# Side-chain swaps in a nanobody against mannitol-specific enzyme IIA

The target was the mannitol-specific phosphotransferase enzyme IIA component from Bacillota.

Target sequence: MNISNECTYFNLDSMQKMEAIKLAGEKLLENGFIEEAYIQSMLDKEKTDLTYIGNGIAIPHGLNDAKQYVKKSGIVLLHFPEGIDYDENKVFLMIGIAGKDDDHLEILQDIAIKLSEMDFVNSLLSSETKEEFITLFNS

Starting nanobody, numbered sequentially along the chain: QVQLQESGGGLVQAGGSLRLSCAASGSSISRALAGWYRQAPGKQREFVAISDSDDTRYAGSVKGRFTISRDNAKNTVYLQMNSLEPEDTAVYYCNVVTQYGPYWGQGTQVTVSA

Here is the predicted structure of the unmutated complex.
């Protein structure tokens, strides 16, 4: 899964967990991936499943029954250099996910495997520029 | 620390069935993304099945034949494999994405004879 410059939000100020998830949804909406109703489903998903996947990474996404509100598959990436409190954890990278039809678990799977190696994640989070970050993420 | 223990593999004739189990310790699977992958000799590890609490997805080659499930009380993920074919021969791995990150089991061998 590749990410574009337009879908990457680098060096964001820290904020509350649910504000960050809502922001991820708003960026999915702005980039044409979803209808607005999907955002509430992302907030509701936090009640049922883990969206924190270790290594300072979160993958907020909607419930299965909200896939009707996905216009096209895509991701947005929010980088929090100071981290945000995410329950008992700290998140530095939040990836908002919209999957059309049955794509969302495949996208979640790809991201979870890609970011499972701590050395790769540490290199990614050590990026000093947006361009460096995107290049490494897409490698 | 999280540990995953797969079991249930073995030798089976084509058309037969096996049920794989992946017992987790050290973290609950109830809210986790959990899945099954396999690696045949000389090939890369490939996706088989994945689920969360809400949805499931299967590789096209196993859809309709394999079923992923979980028992949260036993903290265990299952893969029911029916109508097995020789092409299903592989080491099968459990993957669970916990609050501490992703973990893999040691693998269990499935061998399907013609």
């Amino acid at each position: 899964m590749n990410i574009s410059n337009e879908c990457t939000y680098f060096n964001l100020d820290s904020m509350q967990k649910m504000e960050a998830i809502k922001l991820a949804g708003e960026k999915l909406l702005e980039n044409g991936f979803i209808e607005e109703a999907y955002i509430q489903s992302m907030l509701d998903k936090e009640k049922t499943d883990l969206t924190y996947i270790g290594n300072g990474i979160a993958i907020p996404h909607g419930l299965n029954d909200a896939k009707q509100y996905v216009k096209k598959s895509g991701i947005v990436l929010l980088h929090f250099p100071e981290g945000i409190d995410y329950d008992e954890n700290k998140v530095f990278l939040m990836i908002g996910i919209a999957g059309k039809d049955d794509d969302h678990l495949e996208i979640l799977q790809d991201i979870a495997i890609k970011l499972s190696e701590m050395d790769f994640v540490n290199s990614l989070l050590s990026s000093e520029t947006k361009e460096e970050f995107i290049t490494l993420f897409n490698s | 620390q999280v540990q995953l223990q797969e079991s249930g593999g073995g030798l089976v004739q084509a058309g037969g069935s096996l049920r794989l189990s992946c017992a987790a310790s050290g973290s609950s699977i109830s809210r986790a993304l959990a899945g099954w992958y396999r690696q045949a000799p000389g090939k890369q590890r490939e996706f088989v099945a994945i689920s969360d609490s809400d949805d499931t997805r299967y590789a096209g080659s196993v859809k309709g034949r394999f079923t992923i499930s979980r028992d949260n009380a036993k903290n265990t993920v299952y893969l029911q494999m029916n109508s097995l074919e020789p092409e299903d021969t592989a080491v099968y791995y459990c993957n669970v994405v916990t609050q501490y990150g992703p973990y893999w089991g040691q693998g269990t061998q499935v061998t399907v004879s013609a």

Nothing was measured in a laboratory; all structures and binding outcomes were computed predictions.

## Round 1: R57M+P102H

With R57M+P102H in place, predicted binding fell below that of the starting baseline. In the binder's CDR2, R57 had formed a salt bridge with target E106, hydrogen-bonded to the D102 backbone and rested against L105. In CDR3, P102 had touched target S116. The variant could not be placed reliably, so its contacts were unknown and neither swap could be blamed alone. Both were dropped.

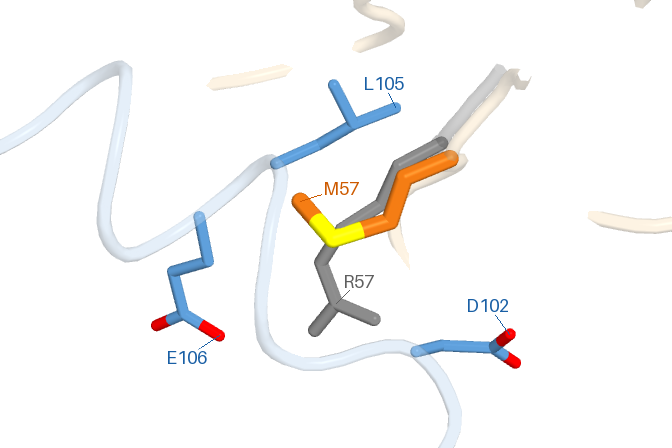
R57M beside target D102, L105 and E106, with the old side chain in gray, the new one in orange and target residues in blue. In every panel, a dashed line is a polar contact in that particular model; a bond that most other predictions lack is treated as absent in the text.

## Round 2: N95L

The N95L binder was predicted to hold the target more tightly and became the baseline. N95 in CDR3 had lacked a steady partner, whereas leucine packed against target I113. Binder L33 also gained contact with target Q109. Replacing a polar amide with a hydrocarbon side chain probably helped by covering the nonpolar surface of that isoleucine.

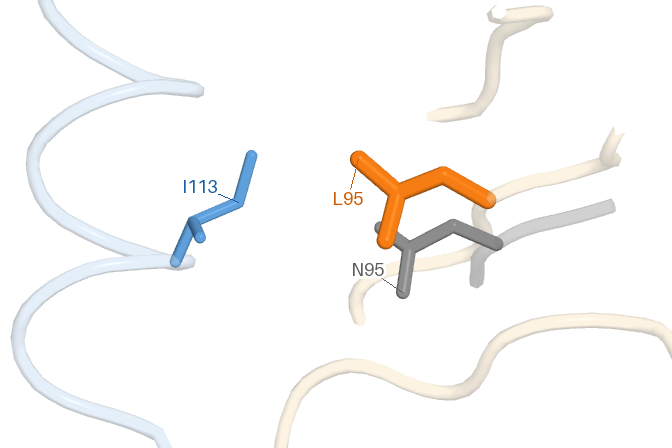
N95L beside target I113.

## Round 3: I50R+L95H

The predicted affinity conferred by I50R+L95H trailed the baseline's. I50 in CDR2 had lain against target L105 and Q109. In a shifted pose, arginine instead touched target I113, hydrogen-bonded to S116 and paired with E117, while binder H95 met target I53 in place of I113.

The shift cost binder L33 its contact with target L108, and framework Y37 its hydrogen bond to target Q109. The new salt bridge apparently did not repay such losses, and the pair was discarded.

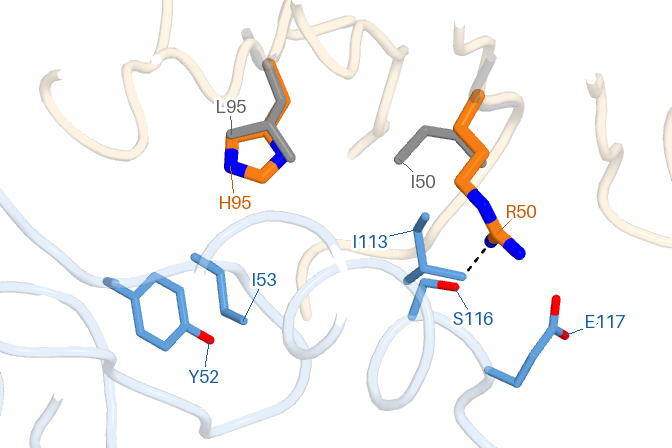
I50R+L95H near target I53, I113, S116 and E117, with the old binder laid onto the new pose.

## Round 4: S53F

With S53F in place, modelled binding weakened, so serine stayed. This CDR2 residue had hydrogen-bonded to target D49 through both backbone and side chain. Phenylalanine kept the backbone bond and leaned on target T48, but had no hydroxyl to offer the carboxylate. The added packing seemed a poor exchange for that polar bond.

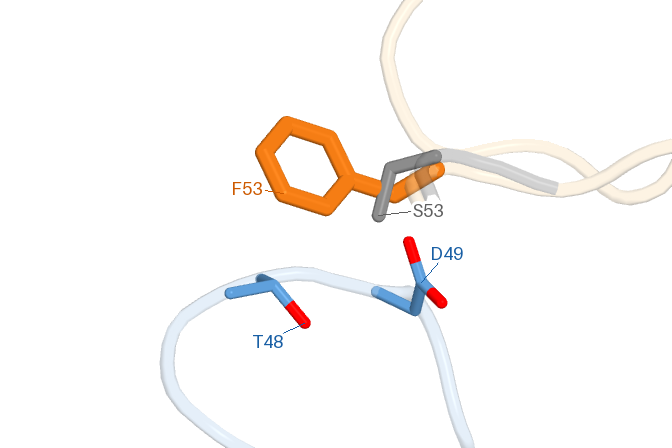
S53F beside target T48 and D49.

## Round 5: D54L

The D54L binder was predicted to hold the target more loosely and was set aside. D54 in CDR2 had made a salt bridge with target K45 and a hydrogen bond to the N64 backbone. A leucine side chain could supply neither, but without a dependable model of the new complex, the cause remained uncertain.

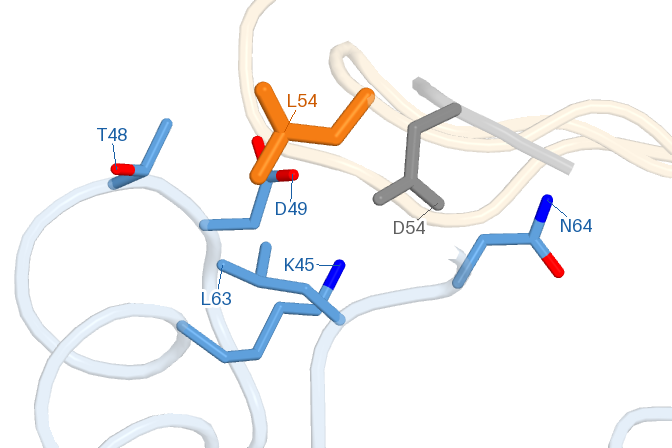
D54L near target K45, D49, L63 and N64.

## Round 6: L33Y

The computed affinity with L33Y roughly equalled the baseline's, and leucine was retained. L33 in CDR1 had touched target L108 and Q109. The larger tyrosine reached target L50, I59, H61, L105 and L108, and hydrogen-bonded to the L50 backbone. Meanwhile, binder D54 lost its bond to the target N64 backbone, and binder D55 approached the like-charged target D102. Gains and costs may have cancelled: a wider footprint need not improve a design.

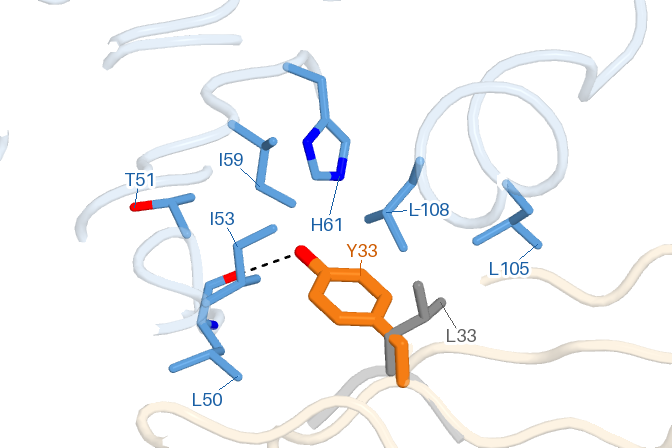
L33Y among target L50, I59, H61, L105 and L108.

## Round 7: L33I+D55N

With L33I+D55N in place, predicted binding declined, and neither swap was kept. Binder L33 had packed against target L108 and Q109, and D55 in CDR2 against target N64 and L105. Both swaps were chemically modest, one moving a branch and the other removing a charge. Yet no trustworthy pose emerged, leaving the decline unexplained.

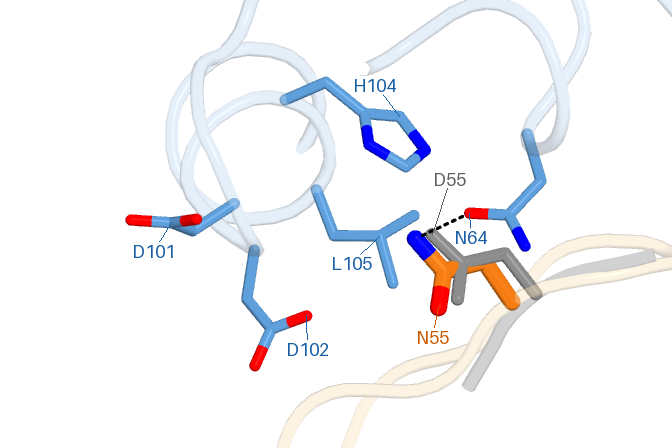
D55N near target N64, D102, H104 and L105.

## Round 8: R31T+T98V

For R31T+T98V, the prediction was looser binding, and the baseline stood. The long R31 in CDR1 had hydrogen-bonded to the target backbone at E46, T48, D49 and L50; threonine only grazed D49. T98 in CDR3 had brushed the target's L50 to G54 loop, where valine found no steady contact. Binder D52 also lost its salt bridge to target K45. Lost polar contacts plausibly mattered, although the swaps were not tested separately.

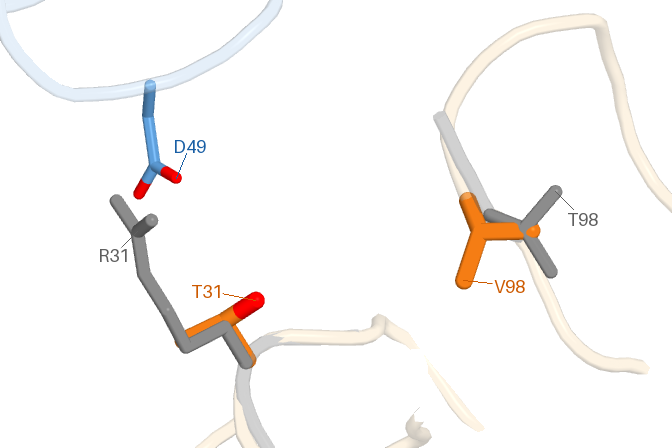
R31T+T98V with target D49, the old binder laid onto the new pose.

## Round 9: P102V

The modelled affinity with P102V fell short of the baseline's, so proline remained. Valine kept proline's contact with target S116 and added A112. However, the pose moved, and binder D52 and S53 lost contacts with target D49. A local gain in CDR3 may thus have been outweighed by disturbance in CDR2.

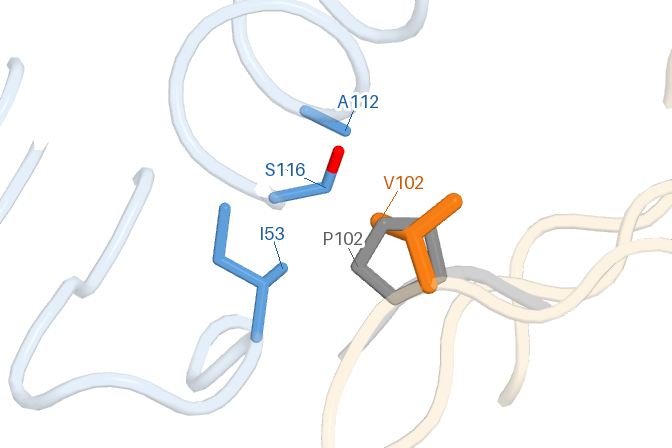
P102V beside target I53, A112 and S116.

## Round 10: L33E+D54V

With L33E+D54V in place, predicted binding stayed about level, and the pair was not adopted. Binder position 33 left target L108 and Q109 to form a salt bridge with K45. Binder position 54 gave up target K45 and N64 to touch L63. Framework contacts also rearranged, with binder Y37 bonding to the target L105 backbone instead of Q109. Glutamate may have compensated for the missing aspartate by taking over its lysine partner.

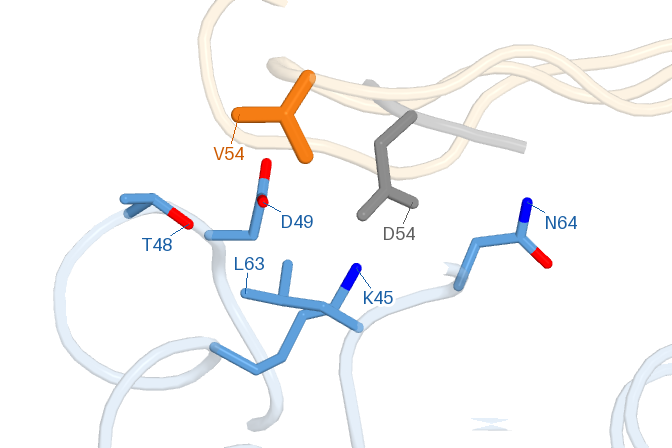
D54V near target K45, D49, L63 and N64.

## Round 11: I50V+P102T

The I50V+P102T binder was predicted to hold the target far more tightly and became the baseline. The smaller V50 preserved packing against target L105 and Q109. Binder T102 kept the contact with target S116, added A112 and hydrogen-bonded to its backbone. Elsewhere, binder R31 traded some backbone bonds for a salt bridge with target D49, and binder D52 lost its bridge to target K45.

Threonine resembles the valine of round 9 in shape but carries a hydroxyl, making the new hydrogen bond an attractive explanation. Because I50V came with it, the credit could not be divided.

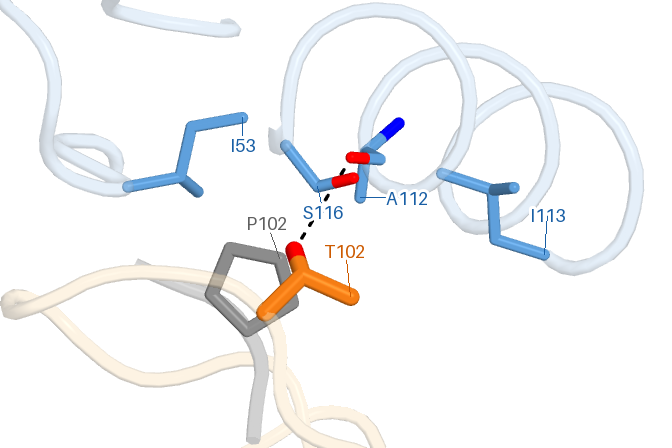
P102T beside target I53, A112, I113 and S116.

## Round 12: R31M+D55M

The predicted affinity conferred by R31M+D55M exceeded the baseline's, and both swaps were carried forward. Binder R31 had bonded to target T48 and D49, whereas M31 had no stable partner. Binder D55 had bonded to target N64 and K67 but sat near the negative D102. Methionine packed against target N64, K67, D102 and H104 without that charge conflict.

Binder R57 also gained a salt bridge to target D102, and binder D52 a hydrogen bond to target H104. Relief of repulsion may have outweighed the lost bonds, though neither swap was tried alone.

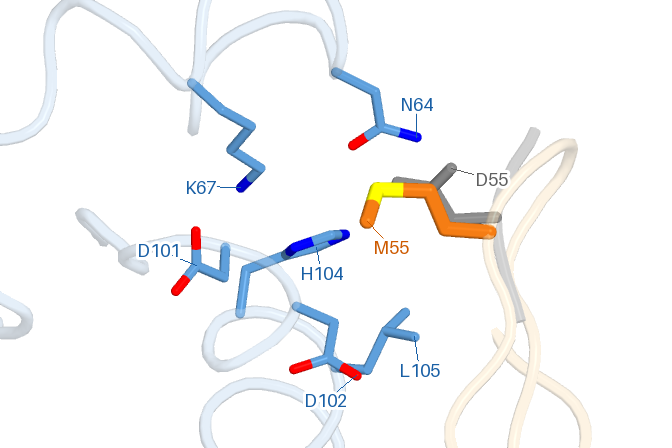
D55M among target N64, K67, D102 and H104.

## Round 13: Y100F

With Y100F in place, computed binding was essentially unchanged, so tyrosine stayed. Either ring at this CDR3 position only skimmed target I53 and G54, suggesting that the hydroxyl contributed little.

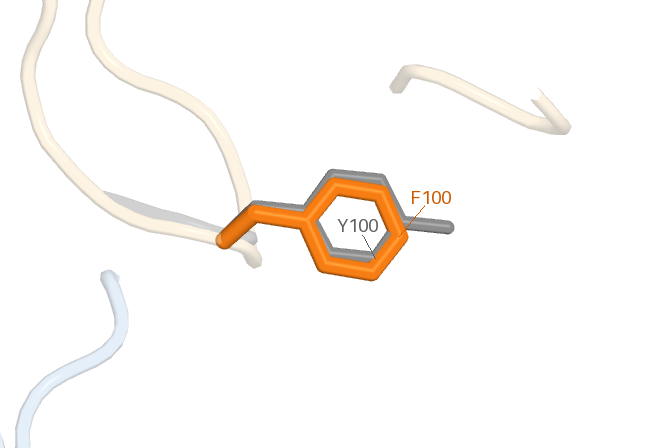
Y100F, with no target residue close enough to be drawn.

## Round 14: D52F+R57P

For D52F+R57P, the prediction was far looser binding, and the pair was rejected. Binder D52 had hydrogen-bonded to target N64 and H104, while binder R57 had formed salt bridges with target D102, D103 and E106. Neither new side chain could make those bonds, and proline might also have strained CDR2. These remained inferences, since the variant settled into no convincing pose.

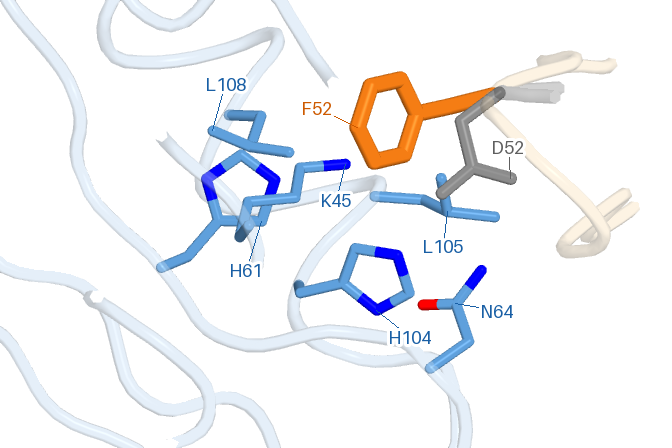
D52F near target K45, H61, N64, H104 and L105, with the variant laid onto the earlier design's pose.

## Round 15: T98S

The expected affinity with T98S about matched the baseline's, and threonine was kept. Binder T98 had lightly touched target L50, Y52, I53 and G54, and serine still brushed all but L50. The missing methyl group apparently mattered little at so marginal a contact.

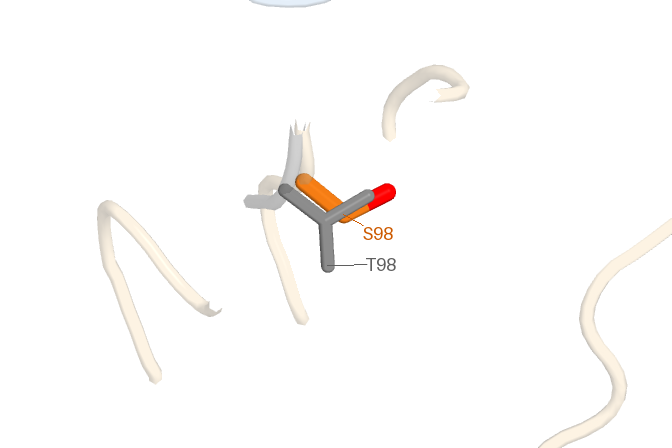
T98S, with no target residue near enough to be shown.

## The resulting design: R31M+I50V+D55M+N95L+P102T

The best design was the baseline established in round 12. Its predicted binding was far better than that of the starting nanobody, and its interface was modelled with confidence.

Final sequence: QVQLQESGGGLVQAGGSLRLSCAASGSSISMALAGWYRQAPGKQREFVAVSDSDMTRYAGSVKGRFTISRDNAKNTVYLQMNSLEPEDTAVYYCLVVTQYGTYWGQGTQVTVSA

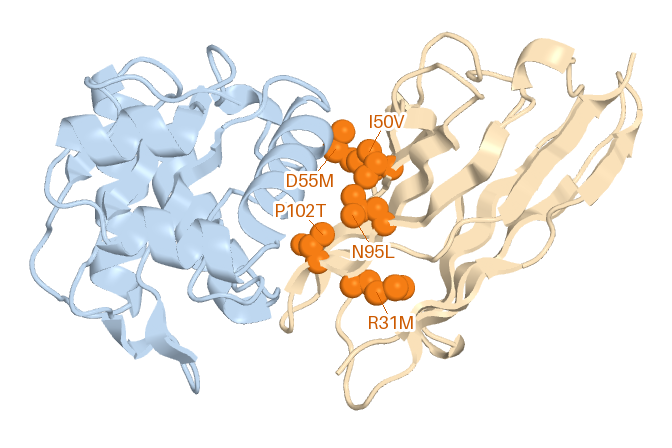
The whole final complex, with the target in pale blue, the binder in pale orange and side chains that differ from the start as orange spheres.

## What this target wanted from a binder

Along the target's helical stretch from L105 to S116, the predictions favored moderately sized nonpolar side chains: binder L33, V50, L95 and V97. Framework Y37, F47 and W104 added aromatic packing. Of these residues, L95 against target I113 had the clearest support, having helped as a lone swap. At binder position 102, a small side chain able to hydrogen-bond to the target A112 backbone was favored, at least alongside V50.

In CDR2, the predictions favored polar D52 and D54 near target N64, serine over phenylalanine at binder position 53, and positive R57 facing the acidic target D102, D103 and E106. Neutral, flexible M55 suited the edge of that patch when paired with M31. Binder positions 98 and 100 tolerated conservative swaps without benefit.

The predictions argued against replacing binder R57, adding bulky nonpolar groups at positions 52 to 54, or making positions 50 and 95 polar, though much of that evidence came from paired swaps. New contacts that came with a shifted pose did not pay off, so each swap had to be judged across the whole interface.